# Substitutions at the interface of a glyoxalase minibinder

The target was a glyoxalase from Leuconostoc, possibly a single domain of the full protein. Its binding site comprised the N-terminal strand, a second strand from the middle of the chain, and neighboring residues. Binding was never measured: all structures and outcomes described here were computed predictions.

Target sequence: MRIKNTRVMLYVEDVKVIRDFFVTTLQAEVVAENPLPDDYLNINLKVSEQLELGLFPKAFIAKYSPEVLGPVPSLMFFTEDFDALYEKLGEGREKMNDTFNFADPEGNYYVMAKMPD

Starting sequence of the 71-residue minibinder: EVRIRLDFNLWLVLRLDGDILVVAFEDNDGRPLSVYRIDIPPGQRYVPFVLPYLNDFGVEKQIDAEVEIEH

Folding the sequences together gives this model.
């Protein structure tokens, strides 16, 4: 018995906007786009070998599963394109130990980290 | 095992202990800050959890995840 995959859920206002952001910044792969009731959409993204992000609209979750809404998790992502992404996303913030904070289009914050050698 | 970095000194660590999914929040030294043990029913492919944790600044956060098990 083994762990095949882990999907961390992100509850966001606009799943398509956040999908496009992660595809651009992390080279995330769209692995599923699943229709939900009331014309909502779930989008699953592969961000690494062992990690997917499951994007769900906050409005859908508030309607159908409000008990799982809570403070959005912090996540740190590793990249081999650190310097280029820092110029694009760093917004003049100080780099700290080969990391920098960045925001998605909805103002959620994450950490970008340089891939260890 | 699977390691997901949540903050500068915080990791979500997933491992199997027989039929138990062990979900640990660990510091950079591997010290467990909290540990949860979730039974995996025979043949169950997906194991969901919703767990609270404190980030490096003591702010309460929540992680909602689904772990796919290969039997």
């Amino acid at each position: 018995m083994r762990i095949k995959n882990t999907r961390v859920m992100l509850y966001v206002e606009d799943v398509k906007v956040i999908r496009d952001f992660f595809v651009t910044t992390l080279q995330a792969e769209v692995v599923a786009e699943n229709p939900l009731p009331d014309d909502y959409l779930n989008i699953n993204l592969k961000v690494s070998e062992q990690l997917e992000l499951g994007l769900f609209p906050k409005a859908f979750i508030a309607k159908y599963s409000p008990e799982v809404l809570g403070p959005v998790p912090s996540l740190m992502f590793f990249t081999e394109d650190f310097d280029a992404l820092y110029e694009k996303l760093g917004e003049g913030r100080e780099k700290m130990n080969d990391t920098f904070n960045f925001a998605d289009p909805e103002g959620n914050y994450y950490v970008m980290a340089k891939m260890p050698d | 095992e699977v390691r997901i970095r949540l903050d500068f000194n915080l990791w979500l660590v997933l491992r199997l202990d027989g039929d138990i999914l062990v979900v640990a929040f660990e510091d950079n030294d591997g010290r467990p800050l909290s540990v949860y043990r979730i039974d995996i029913p025979p043949g169950q492919r997906y194991v969901p959890f919703v767990l609270p944790y404190l980030n490096d600044f003591g702010v309460e956060k929540q992680i909602d995840a689904e772990v796919e098990i290969e039997h």

In the starting model, binder strand 6 ran alongside target Arg2 to Met9, paired through backbone hydrogen bonds, while binder strand 1 met the target at Met76. Each candidate was made from, and compared with, the best design up to that point, termed the template.

## Along the target's N-terminal strand

The binder bearing Ile40Met/Glu68Lys was predicted to engage the target far less tightly than the starting template. Binder Ile40 had rested against target Met1, and binder Glu68 had formed a salt bridge with target Lys4. The candidate could not be placed reliably on the target. A lysine facing Lys4 may have been repelled, but the effects of the two substitutions could not be separated.

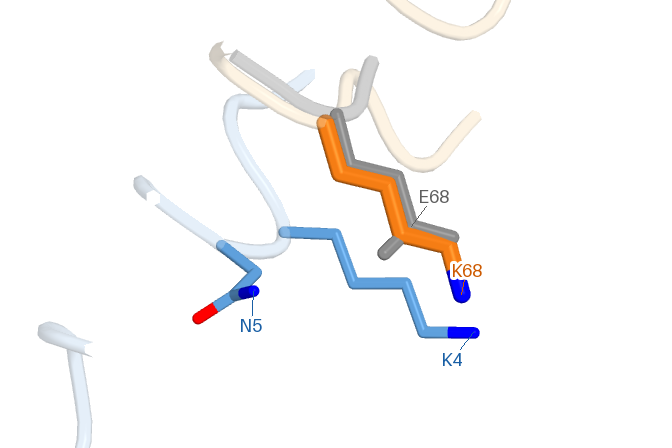
Glu68Lys is overlaid on the template's pose, with the old side chain in gray, the new one in orange, and target Lys4 and Asn5 in blue. Here and below, any dashes link polar atoms that lie close in one sampled model; the description keeps to bonds found in a majority of the models.

With Val50Ile/Val67His applied, predicted binding was greatly reduced, and no dependable binding mode emerged. Binder Val50 had only grazed target Val68, whereas binder Val67, in strand 6, had packed against target Ile3. A larger, polar histidine may have fitted that nonpolar contact poorly, although it was not tested alone.

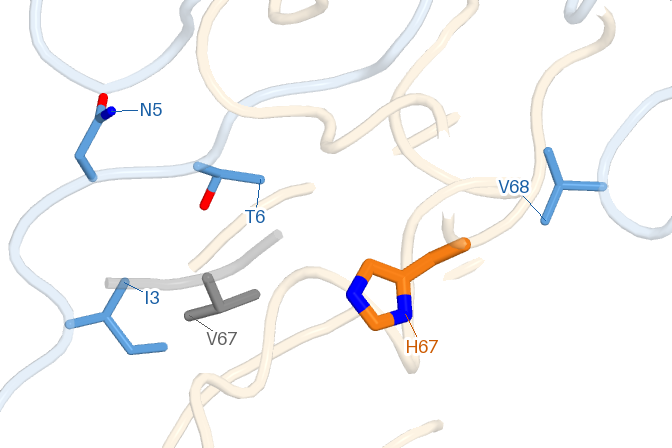
Val67His is overlaid on the template's pose near target Ile3, Asn5, Thr6 and Val68.

The Glu70Pro substitution severely compromised predicted affinity and left the binder's placement uncertain. Binder Glu70 had held target Arg2 through backbone hydrogen bonding, packing and a salt bridge. Proline lacks both the charge and an amide hydrogen, so it probably disrupted this end of the strand pairing.

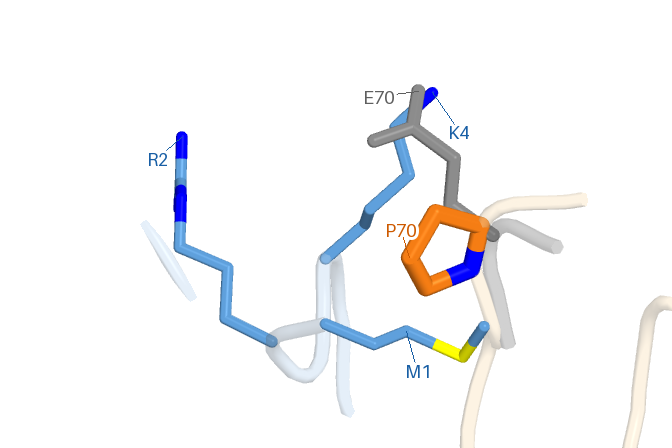
Glu70Pro is shown with target Met1, Arg2 and Lys4.

Given Glu68Gln, the candidate was expected to roughly equal the template in binding, and it was not adopted. Glutamine kept the backbone bonds and packing with target Lys4 and Asn5 but gave up the salt bridge. Binder Arg45 also ceased to lie near the like-charged Lys4, which may have offset that loss. The salt bridge thus appeared dispensable when the strand pairing survived.

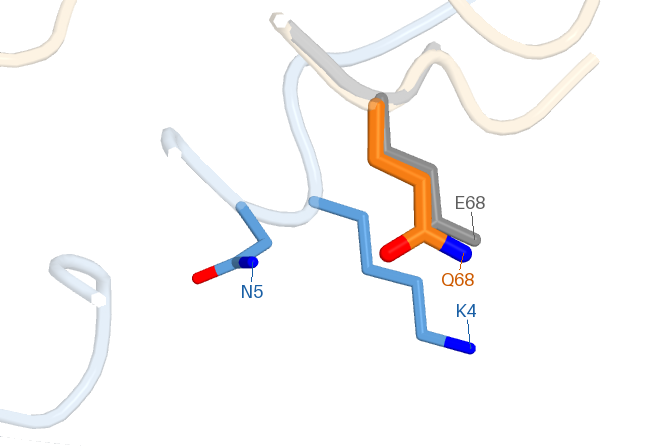
Glu68Gln is shown with target Lys4 and Asn5.

## Side-chain packing from binder strands 1 and 2

When Ile4Val was modeled, it appeared to leave binding essentially unaffected, and the template stayed the same. In strand 1, binder Ile4 had touched target Thr6 and Leu51, while the shorter valine reached only Leu51. A smaller branched, nonpolar side chain seemed sufficient here.

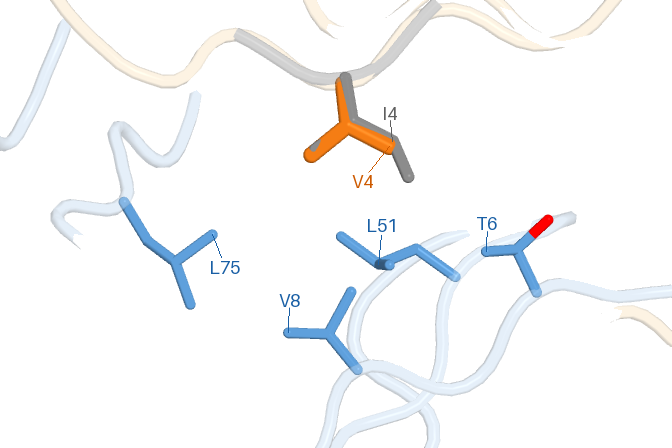
Ile4Val is shown with target Thr6, Val8, Leu51 and Leu75.

The binder bearing Leu16Arg was predicted to engage the target much less tightly than the template. From strand 2, binder Leu16 had lain across target Met1, Arg2 and Ile3. Arginine retained only Met1, and binder Ile40 lost its own contact with that residue. A positive charge was plausibly unwelcome beside a target segment that already carried Arg2 and Lys4.

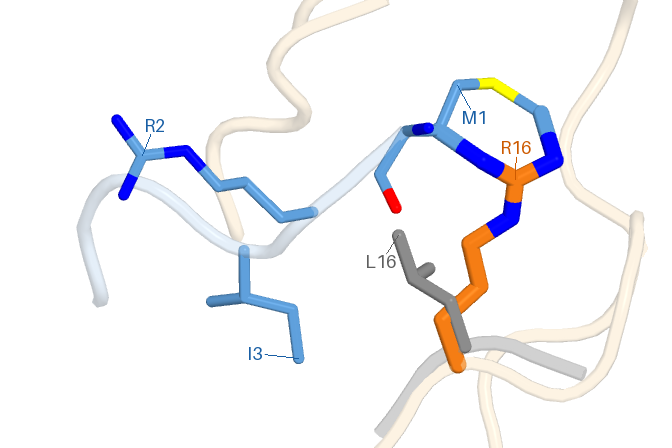
Leu16Arg is shown with target Met1, Arg2 and Ile3.

## Around target Tyr11 and Met76

Asp64Asn was examined next. It enhanced predicted binding, and the candidate became the template. Like the aspartate, this strand 6 asparagine paired with the backbone of target Met9 and hydrogen-bonded to target Tyr11. Elsewhere, binder Leu6 gained packing with target Ser74 and a backbone bond to Leu75, and binder Tyr53 gained a hydrogen bond to Ser74, while binder Gln62 lost its backbone bond to target Pro71. A neutral amide may have been easier to bury against Met9 and Tyr11 than a carboxylate.

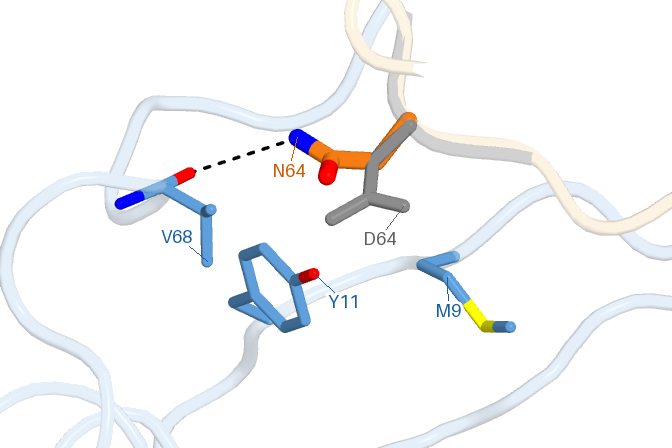
Asp64Asn is shown with target Met9, Tyr11 and Val68.

Given Phe8His, the candidate was expected to surpass the template in binding, and the substitution was carried forward. The binder's loop phenylalanine had contacted target Met76, Thr99 and Val111; histidine kept Met76 and Thr99. A smaller, more polar ring may have suited this location, but the contacts alone did not explain the gain.

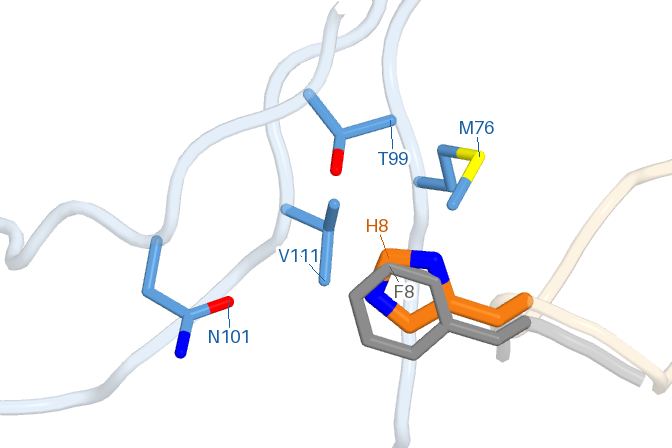
Phe8His is shown with target Met76, Thr99, Asn101 and Val111.

## Side chains facing target Met1 to Met9

The Leu14Lys/Ile69His pair sharply compromised predicted affinity, and no trustworthy complex was obtained. Binder Leu14, in strand 2, had packed against target Thr6, and binder Ile69, in strand 6, against target Met1. Both substitutions put polar groups where hydrocarbon side chains had met the target, and either could have been responsible.

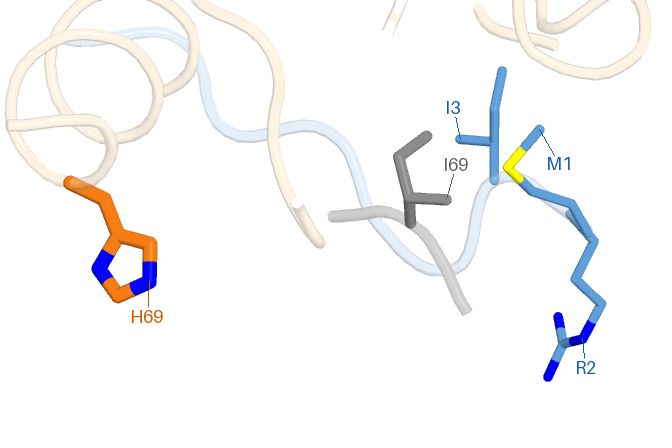
Ile69His is overlaid on the template's pose near target Met1, Arg2 and Ile3.

With Arg5Gln/Glu66Leu applied, predicted binding was enhanced, and both substitutions entered the template. Binder Gln5 preserved the arginine's backbone bond to target Met76 and its packing with Met76 and Phe78. Binder Leu66 kept the backbone bond to target Arg7 but exchanged the salt bridge with that residue for packing against target Met9. Binder Leu6 also gained a backbone bond to Met76. The new nonpolar contact and fuller strand pairing may have outweighed the lost salt bridge, though neither substitution could be credited alone.

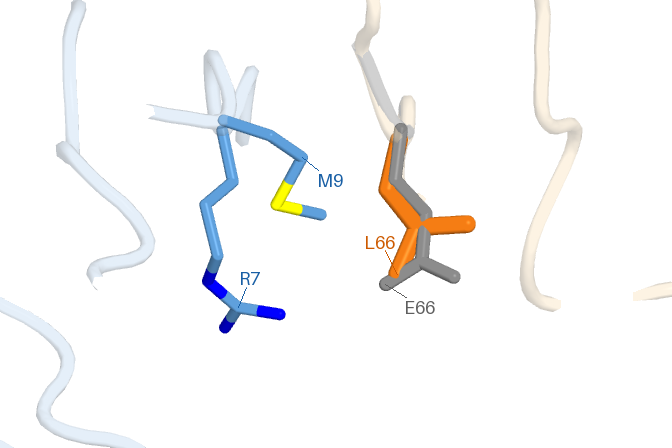
Glu66Leu is shown with target Arg7 and Met9.

When Leu66Lys was modeled, it appeared to impair binding, so leucine was retained. Lysine made the same contacts with target Arg7 and Met9, but the backbone bond between binder Leu6 and target Met76 disappeared. Placing a positive charge near Arg7 may have been costly, even though binder Arg45 no longer sat close to target Lys4.

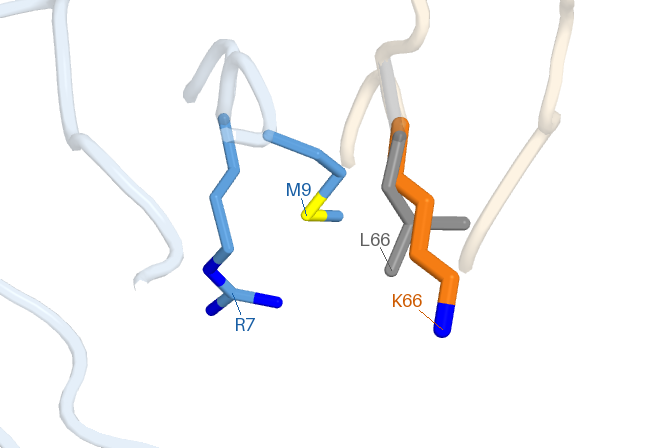
Leu66Lys is shown with target Arg7 and Met9.

The binder bearing Ala65Ile was predicted to engage the target about as tightly as the template, which was kept. Binder Ala65 had packed against target Val8, whereas the bulkier isoleucine only brushed Thr6, Arg7 and Val8. Binder Arg3 gained a backbone hydrogen bond to target Gln50, and binder Leu21 reached target Ile3. However, binder Leu14 left target Thr6, and binder Asn64 traded its hydrogen bond to target Tyr11 for packing. These shifts apparently canceled out.

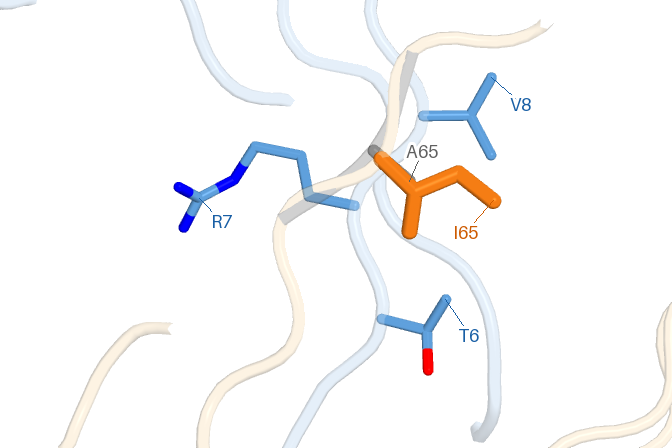
Ala65Ile is shown with target Thr6, Arg7 and Val8.

## The target's Ser74 to Met76 segment and N-terminus

With Leu6Val/Ile40Phe applied, predicted binding was greatly reduced. Binder Leu6 had packed against target Ser74 and paired with the backbone of Leu75 and Met76, but valine made only marginal contact. Binder Gln5 also lost target Phe78, and binder Tyr53 lost part of its hold on Ser74. Since binder Phe40 still touched target Met1, the losses pointed toward position 6, without isolating it.

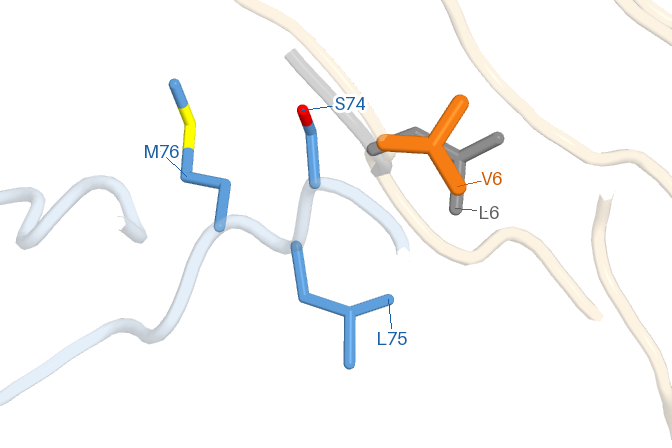
Leu6Val is shown with target Ser74, Leu75 and Met76.

Tyr53Ile was then examined, and it diminished predicted binding. From strand 5, binder Tyr53 had leaned on target Ser74 and hydrogen-bonded to both its backbone and side chain. Isoleucine scarcely reached target Pro73 and Ser74, and binder Leu6 lost its backbone bond to target Met76. The position probably benefited from tyrosine's length and hydroxyl group.

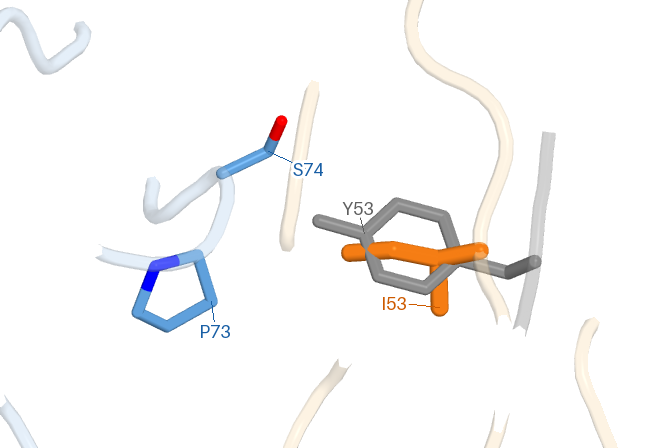
Tyr53Ile is shown with target Pro73 and Ser74.

Given Leu14Ile/Ile69Asp, the candidate was expected to fall far short of the template in binding. Its position was unresolved, so the fate of the contacts with target Thr6 and Met1 could not be traced. Aspartate against the nonpolar Met1 was the more drastic change and the likelier cause. Both polar replacements of binder Ile69, however, had been accompanied by a change at binder Leu14.

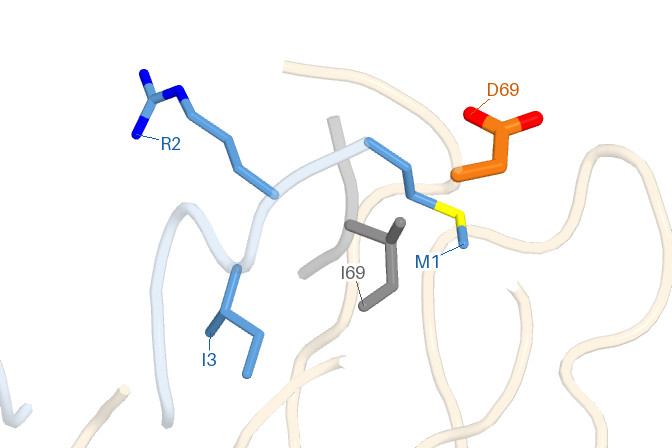
Ile69Asp is overlaid on the template's pose near target Met1, Arg2 and Ile3.

The Asp7Pro substitution compromised predicted affinity. Binder Asp7, in strand 1, had made little contact, whereas proline packed against target Ser74, Leu75, Met76 and Val111. Yet binder Gln5 lost its backbone bond to Met76, and binder Leu6 lost its backbone bond to Leu75 and its packing with Ser74. The rigid ring presumably distorted the strand, at a cost that the added packing did not repay.

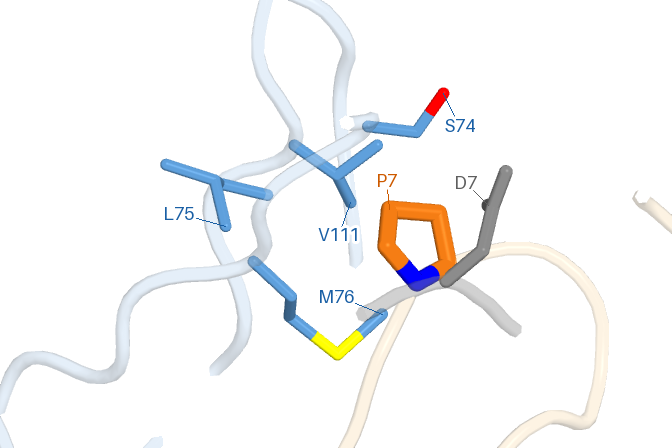
Asp7Pro is shown with target Ser74, Leu75, Met76 and Val111.

When Leu16Glu was modeled, it appeared to leave binding about the same, and it was not carried forward. Glutamate kept the packing with target Met1, Arg2 and Ile3 and added a hydrogen bond to the Ile3 backbone. Nearby, binder Leu21 and Ile69 gained contact with Ile3, while binder Glu68 lost its salt bridge to target Lys4. Set beside Leu16Arg, this suggested that the position could accept a negative charge, which suited the basic target segment and preserved the packing.

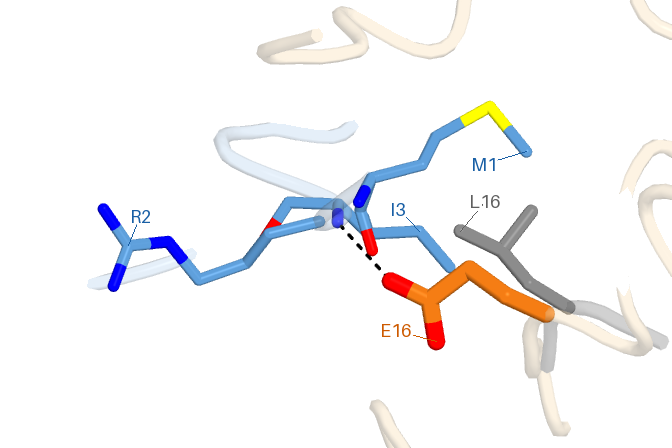
Leu16Glu is shown with target Met1, Arg2 and Ile3.

The binder bearing Asp19Phe was predicted to engage the target less tightly than the template. The binder's loop aspartate had only skimmed target Met1. Phenylalanine packed against it, but the backbone bond between binder Leu6 and target Met76 was lost. That loss may have outweighed the new contact, although how the loop change caused it was unclear.

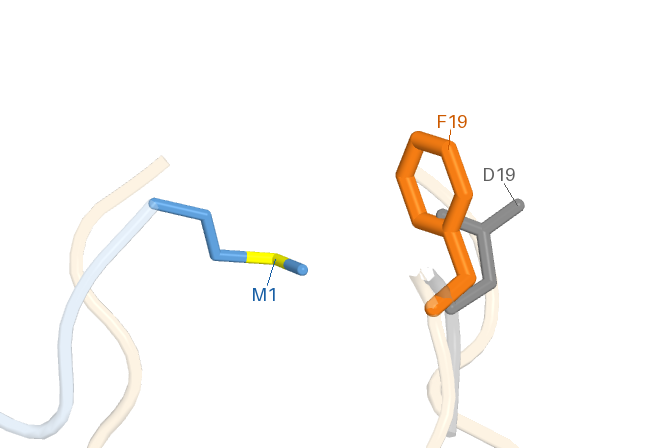
Asp19Phe is shown with target Met1.

## The interface as a whole

The best design carried Arg5Gln/Phe8His/Asp64Asn/Glu66Leu. It was predicted to bind far better than the starting design, and its interface was modeled with confidence.

Final sequence: EVRIQLDHNLWLVLRLDGDILVVAFEDNDGRPLSVYRIDIPPGQRYVPFVLPYLNDFGVEKQINALVEIEH

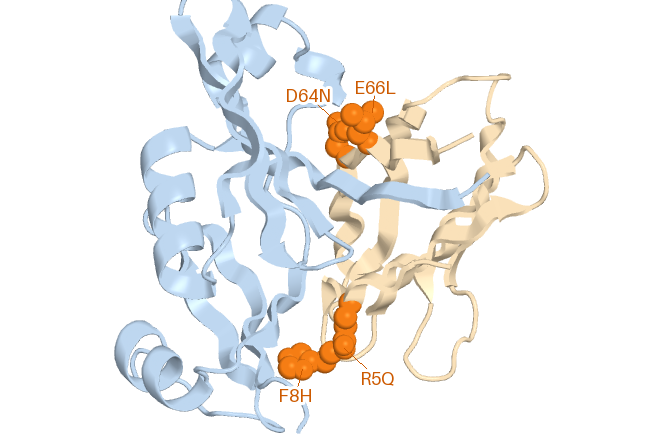
The final complex is shown with the target in pale blue, the binder in pale orange, and the side chains that differ from the start as orange spheres.

The predictions favored a binder that paired with the target's backbone in two places: binder positions 64, 66, 68 and 70 along target Arg2 to Met9, and binder positions 5 and 6 along target Leu75 and Met76. Around this pairing, they favored mostly uncharged binder side chains: asparagine at 64 beside target Tyr11, histidine at 8, tyrosine at 53 to hydrogen-bond with target Ser74, and glutamine at 5 together with leucine at 66. They also supported keeping the binder's nonpolar Leu6, Leu14, Ile40, Val67 and Ile69, although these were changed only in paired substitutions. There was latitude at binder positions 4 (isoleucine or valine), 16 (leucine or glutamate), 65 (alanine or isoleucine) and 68 (glutamate or glutamine).

The predictions disfavored positive charge facing target Arg2, Lys4 and Arg7, as seen at binder positions 16 and 66 and, less certainly, 68. They also disfavored proline at binder strand positions 7 and 70, and phenylalanine at loop position 19. Against this target, preserving the backbone pairing appeared to matter more than keeping an individual salt bridge or adding side-chain contact.